The target is an ATP synthase F1 complex delta/epsilon subunit N-terminal domain-containing protein from unclassified Candidatus Bipolaricaulota.

Target sequence: MDVRLIAADREVFSGEAKALYARGVEGWFGILPGHAPAAFALEDAPLRVVTDSGERTFQVKAGVVHVRRDGVVILADEVSQGA

Starting nanobody, numbered sequentially along its chain: EVQLVESGGGLVQAGGSLRLSCAASGSIFSILLMRWYRQAPGKQRELVASIFSSGSIYYVDSVKGRFTISRDNAENTLYLQMNSLKPEDTAVYYCWDLKVNGRIRDYWGQGTQVTVSS

Predicted complex (target, then binder):
Amino acid sequence: MDVRLIAADREVFSGEAKALYARGVEGWFGILPGHAPAAFALEDAPLRVVTDSGERTFQVKAGVVHVRRDGVVILADEVSQGA
Amino acid sequence: EVQLVESGGGLVQAGGSLRLSCAASGSIFSILLMRWYRQAPGKQRELVASIFSSGSIYYVDSVKGRFTISRDNAENTLYLQMNSLKPEDTAVYYCWDLKVNGRIRDYWGQGTQVTVSS
């Protein structure tokens, strides 16, 4: 699935992912290819993007995930690289 | 199909002001993020300002305190108020938006010229 992580000042990540894991207001959740269209408000917590080449971790602030059939976009006020 | 139309560019003396407008098509609720970019002759296009549908705003350092981005949800319009203009602000200004209407799409405007004379 195509994933775009967009902060206020830049596009932080753009690429294919096998899975996305994040913390929403009701707990941790995952998005896999074929996930139904949805939107999720995020807690200030790690966002994990799993790719063929490995896992990327981002710290997001004021994030929202939008899931559509053609991909996923994550909007956040601020994004920093985890470790 | 016309998605974004910029207006309000022109020639202005240094220290003057201009207000750029960008009319977007479609529902304002499908537009998650709007931005102004600019491209000076011989330079790469650069981000100037962003506004999220949430109201969060970003400015590049060179325009902070001089430029104000805003959006009018009722008119589906993005604005850039440019005050205290400098010759280095001379560029083609582009509107951009990110829409989510079943599909995730970003759209560019055609650009409007801003020229600041000394």

All structures and binding outcomes here are computed predictions, not measurements.

## Candidate 1

With Phe52Tyr + Ile104Asn + Asp106Glu, would the binder hold the target more firmly?

Result: No, far less firmly in the prediction, which finds no reliable pose. In the parent sequence, CDR2's Phe52 rests on target Ala7, Ala8 and Leu75, and CDR3's Asp106 forms a salt bridge with target Arg4. Ile104 covers target Arg68, Gly71, Val72 and Val73, and its backbone hydrogen-bonds to target Asp70. Polar asparagine may suit that largely nonpolar patch poorly, though no substitution is tested alone.

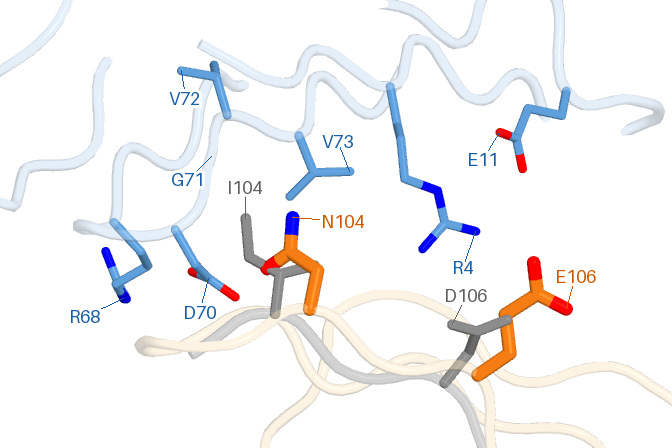
Ile104Asn + Asp106Glu overlaid on the parent pose near target Arg4 and Val73, with old side chains gray, new ones orange and target residues blue. Each close-up shows one of several predicted models, with close polar atoms joined by dashes; the description keeps to bonds found in a majority of the models.

## Candidate 2

Is binding gained or reduced with Leu33Ile + Phe52Leu?

Result: Neither; predicted binding is about unchanged, and the parent sequence stays. CDR1's position 33 only grazes the target with either residue. The smaller Leu52 keeps target Ala8 but gives up Ala7 and Leu75, so the aromatic ring appears dispensable.

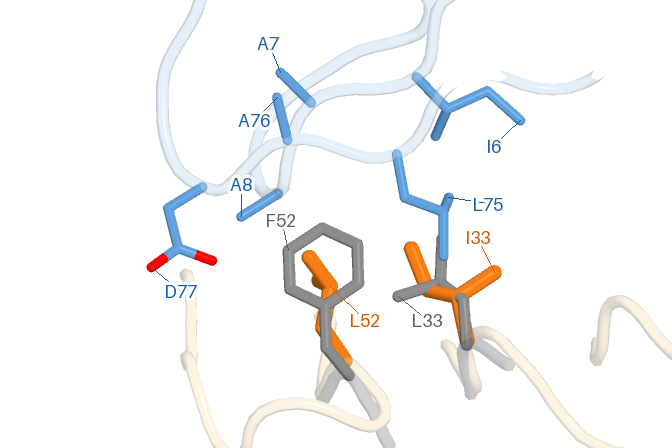
Leu33Ile + Phe52Leu beside target Ile6, Ala7, Ala8 and Leu75.

## Candidate 3

Does Arg103Lys + Asp106Glu disrupt association with the target?

Result: Yes, predicted association is disrupted. Binder Arg103 lay against target Asp70, and Asp106 paired with target Arg4. Both substitutions preserve charge, yet no dependable pose emerges to explain the loss.

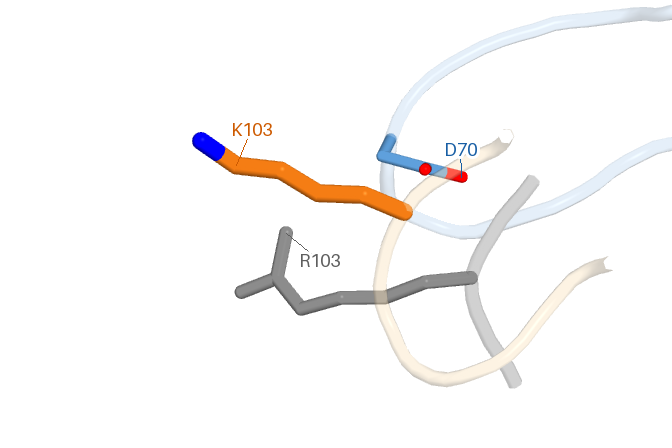
Arg103Lys beside target Asp70.

## Candidate 4

Should Val100Trp + Gly102Asp be avoided?

Result: Yes, predicted binding drops, and the pose is uncertain. In CDR3, Val100 rested on target Arg68, while Gly102 brushed target residues 68 to 70. Bulky tryptophan could crowd this loop, but either substitution may be responsible.

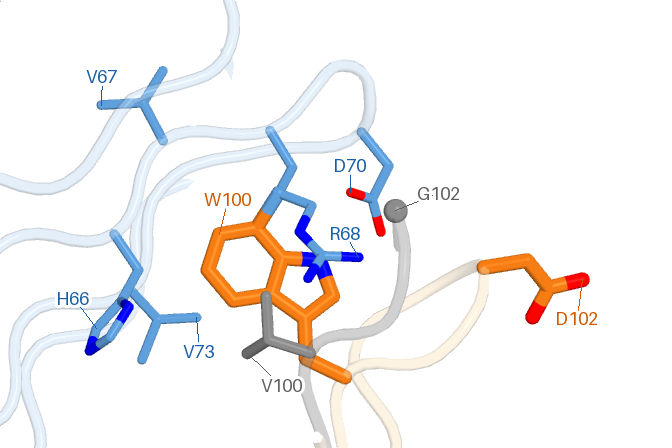
Val100Trp + Gly102Asp near target His66, Arg68 and Asp70.

## Candidate 5

Would Phe52Leu + Gly102Asp give a firmer hold?

Result: Yes, a firmer hold is predicted, and this becomes the parent sequence. Leu52 again keeps only target Ala8, and Asp102 lightly touches target Arg68 and Asp70. Binder Asn101 gains a backbone hydrogen bond to target Arg68, perhaps because replacing flexible glycine steadies the loop.

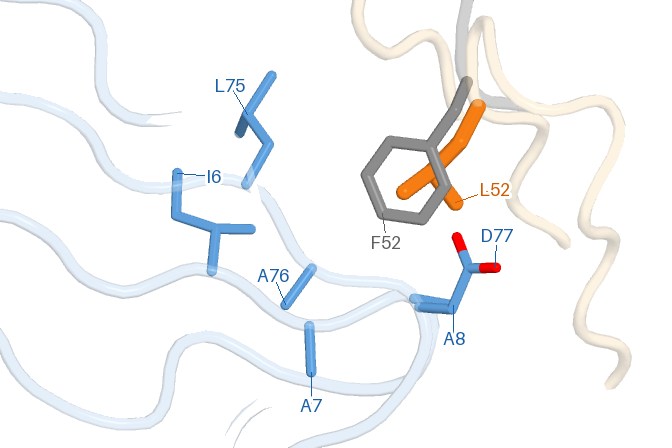
Phe52Leu near target Ala7, Ala8 and Leu75.

## Candidate 6

Does Leu33Ile + Ser56Thr gain or lose binding?

Result: Predicted binding is gained, and both substitutions carry forward. Ile33 settles against target Leu75, which leucine only skimmed. In CDR2, Thr56 keeps serine's hydrogen bond to target Asp77 and also packs against it. Both branched side chains plausibly fill small gaps.

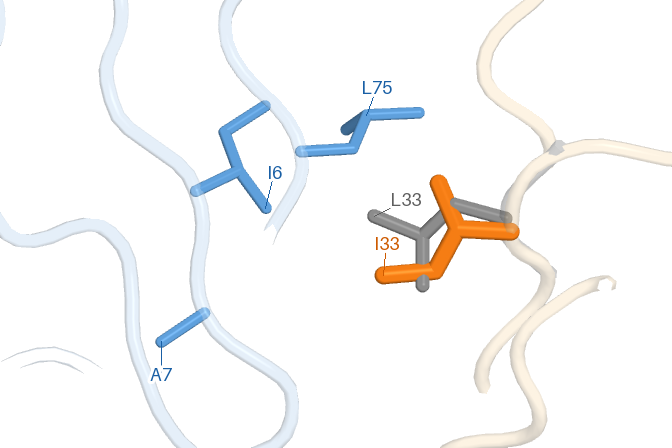
Leu33Ile beside target Ile6, Ala7 and Leu75.

## Candidate 7

Is association disrupted by Arg103Tyr + Asp106Val?

Result: Yes, severely in the prediction, which leaves the binder without a convincing pose. Valine cannot reproduce the salt bridge to target Arg4, a plausible cause, although binder Arg103, next to target Asp70, changes too.

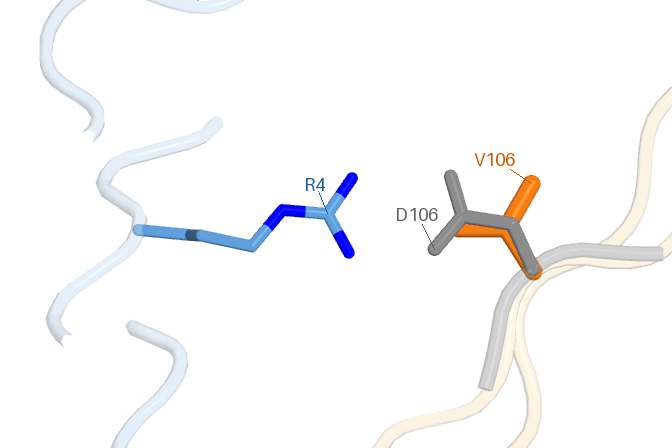
Asp106Val overlaid on the parent pose beside target Arg4.

## Candidate 8

Is Arg35Ile + Arg103Leu a pair to avoid?

Result: Yes, predicted binding drops sharply and the pose changes. Binder Arg35 hydrogen-bonded to the backbone of target Ala7; isoleucine's side chain cannot, and it meets target Leu75 instead. Leu103 loses target Asp70. The missing hydrogen bond may have helped position the binder.

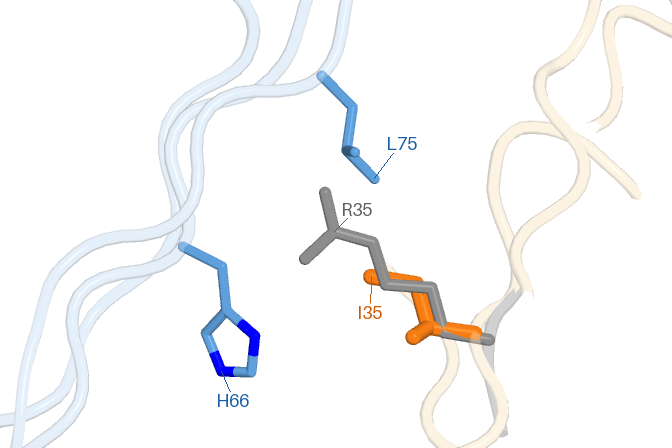
Arg35Ile near target His66 and Leu75, with the parent binder overlaid on the new pose.

## Candidate 9

With Tyr58Arg + Val100Ala, would the binder grip more firmly?

Result: No, the predicted grip is far weaker. In CDR2, Arg58 retains tyrosine's contacts with target Ala8 and Asp9 and adds a salt bridge to target Glu78. Ala100 exchanges packing on target His66 and Arg68 for a backbone hydrogen bond to Arg68, and binder Ile33 leaves target Leu75. The new polar contacts apparently cannot offset the lost packing.

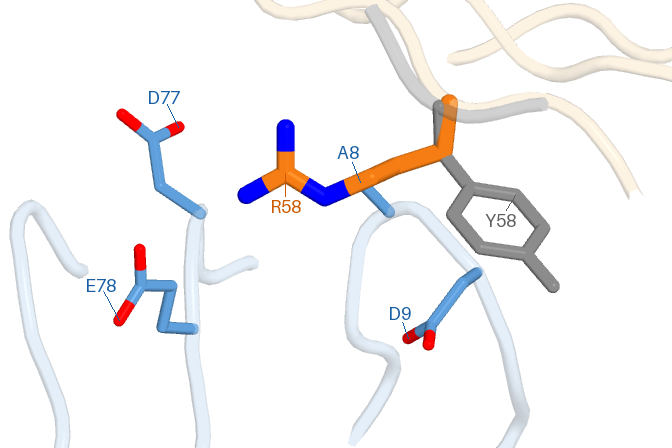
Tyr58Arg among target Ala8, Asp9, Asp77 and Glu78.

## Candidate 10

Is binding gained or reduced with Ser50Thr + Asn101Gly + Arg103Thr?

Result: Gained, by prediction, and all three join the parent sequence. CDR2's Thr50 preserves the hydrogen bond to the backbone of target Ala8 and adds packing there. Gly101 keeps its backbone bond to target Arg68, and Thr103 still rests on target Asp70, so position 103 need not be positive. The extra methyl at 50 may help, but it is not tested separately.

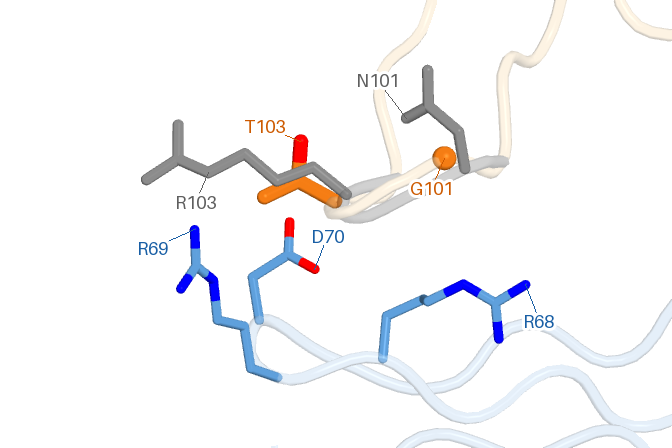
Asn101Gly + Arg103Thr beside target Arg68, Arg69 and Asp70.

## Candidate 11

Does Ser30Thr + Asp106Glu disrupt association?

Result: Yes, predicted association suffers, and the parent sequence stays. CDR1's position 30 has no stable target contact either way, and Glu106 still pairs with target Arg4. Binder Leu32 and Val100 lose target Leu75 and His66, respectively, while Ile33 and Leu52 gain target Ile6 and Leu75. This reshuffling offers no clear explanation.

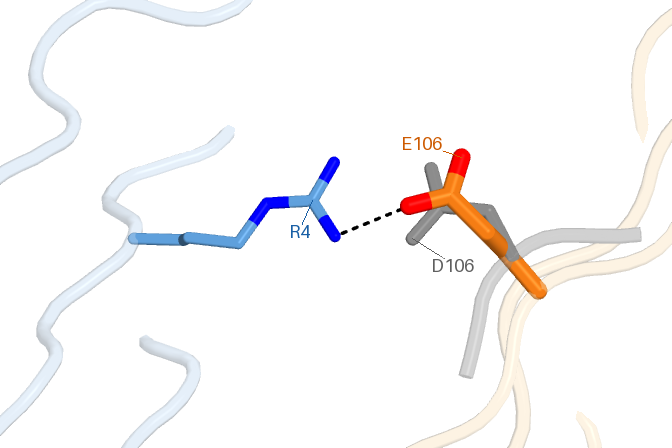
Asp106Glu beside target Arg4.

## Candidate 12

Should Leu98Pro + Ile104Phe be avoided?

Result: Yes, predicted binding falls steeply, with no trustworthy pose. Both original CDR3 residues pressed against target Val73. Proline restricts the backbone and could distort the loop, though the larger phenylalanine might also contribute.

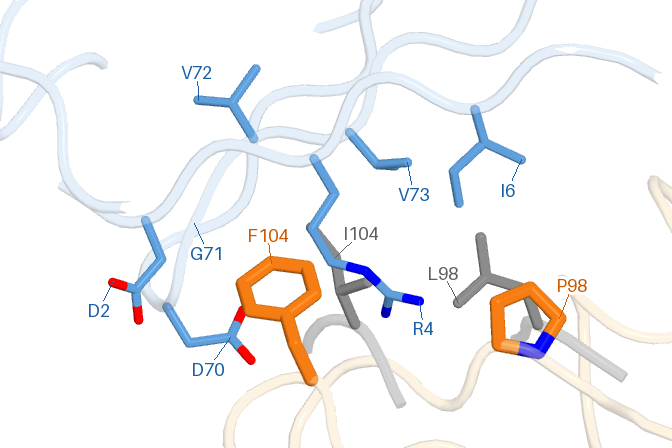
Leu98Pro + Ile104Phe overlaid on the parent pose near target Arg4, Ile6 and Val73.

## Candidate 13

Would Ser54Val + Trp96Tyr make the hold firmer?

Result: No, the modelled hold is much weaker. CDR2's Ser54 hydrogen-bonded to target Asp77, which valine, lacking a hydroxyl, merely brushes. Binder position 96 only skims target Arg4 with either ring. Binder Leu52 and Leu98 also lose target Ala8 and Val73, respectively. The lost hydrogen bond is one likely factor, and replacing tryptophan may also disturb the binder's loops.

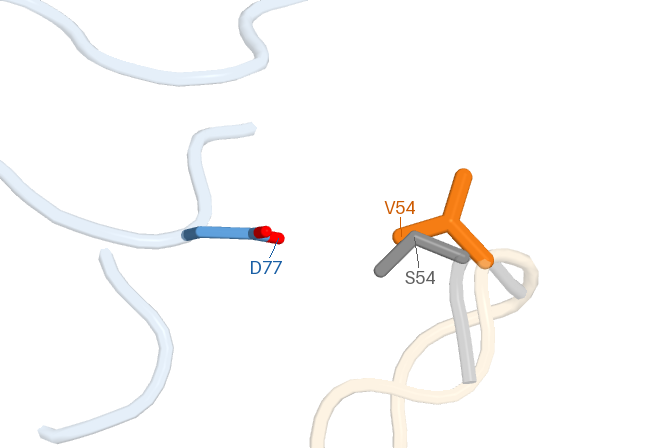
Ser54Val beside target Asp77.

## Candidate 14

Does Leu98Tyr + Asp106Ser gain or lose binding?

Result: Predicted binding is greatly reduced, and the binder docks differently. Position 98 moves from target Val73 to Val64, while Ser106 loses the salt bridge to target Arg4 and only grazes Leu75. Either lost contact could have anchored CDR3.

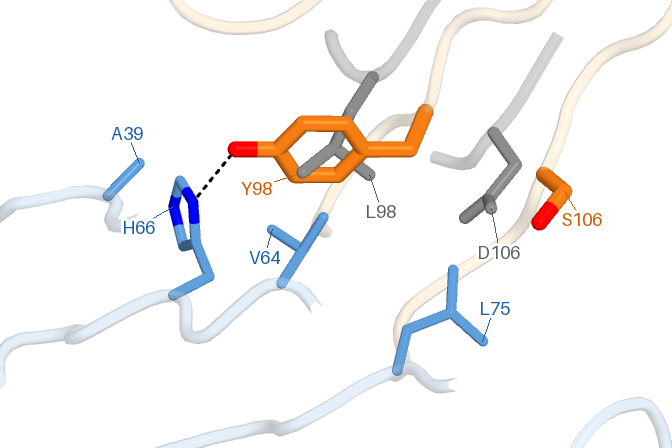
Leu98Tyr + Asp106Ser near target Val64, His66 and Leu75, with the parent binder overlaid on the new pose.

## Candidate 15

Is association disrupted by Phe29Thr + Ile104Phe + Asp106Glu?

Result: No, predicted association is about the same, and the parent sequence stays. CDR1's position 29 remains without a lasting target contact. Phe104 keeps isoleucine's contacts and reaches target His66, which binder Val100 loses. Glu106 retains the salt bridge to target Arg4. Both replacements can therefore be accommodated, making proline the likelier problem in candidate 12.

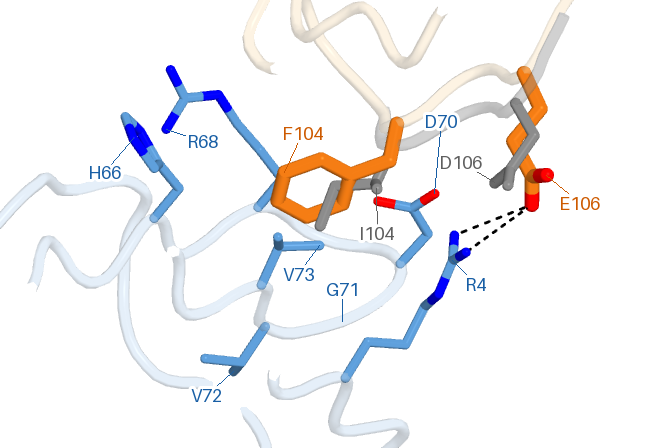
Ile104Phe + Asp106Glu near target Arg4, His66, Arg68 and Val73.

## Candidate 16

Is Val100Lys + Asp106Tyr a pair to avoid?

Result: Yes, predicted binding drops heavily, and no credible pose is found. Lysine brings positive charge to where valine rested on target His66 and Arg68, and tyrosine removes the acidic partner of target Arg4. Either could be costly.

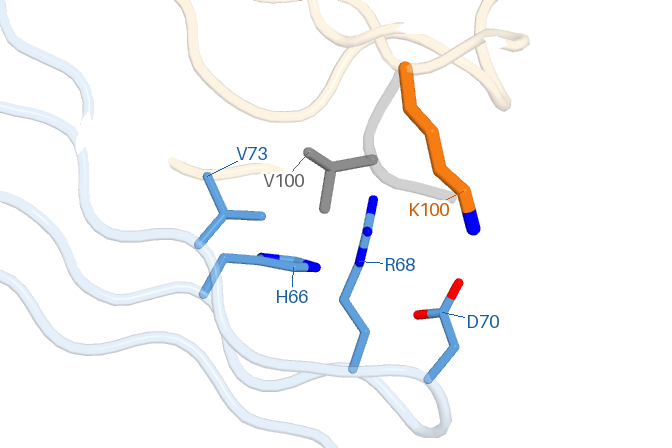
Val100Lys near target His66, Arg68, Asp70 and Val73.

## What the predictions favor

The best design is candidate 10, carrying Leu33Ile + Ser50Thr + Phe52Leu + Ser56Thr + Asn101Gly + Gly102Asp + Arg103Thr. Its predicted binding is far better than the starting nanobody's, with moderate confidence in the interface.

Final sequence: EVQLVESGGGLVQAGGSLRLSCAASGSIFSILIMRWYRQAPGKQRELVATILSSGTIYYVDSVKGRFTISRDNAENTLYLQMNSLKPEDTAVYYCWDLKVGDTIRDYWGQGTQVTVSS

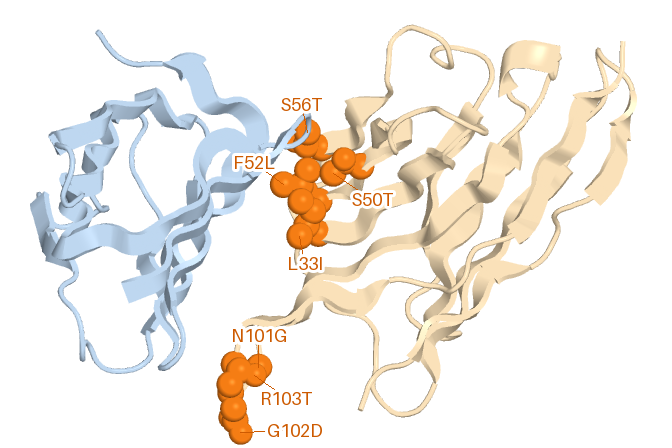
The final complex, with the target pale blue, the binder pale orange and side chains that differ from the start as orange spheres.

The predictions favor nonpolar side chains against the target's strands: binder Leu32 and Ile33 on target Leu75, Leu98 and Ile104 on target Val73, and Val100 on target His66 and Arg68. Phenylalanine is tolerated at 104. Binder Leu47, Leu52 and Tyr58 cover the target's Ala8 and Asp9 loop.

The favored polar contacts are binder Arg35 and Thr50 bonding to the backbone of target Ala7 and Ala8, hydroxyls at binder 54 and 56 facing target Asp77, and an acid at 106, preferably aspartate, facing target Arg4. The binder's backbone at 101 and 104 bonds to target Arg68 and Asp70, and threonine suffices at 103.

Because substitutions were always combined, individual blame remains an inference. With that caveat, the predictions argue against a neutral residue at binder 106, asparagine at 104, proline or tyrosine at 98, tryptophan, alanine or lysine at 100, and nonpolar replacements at 35 or 54.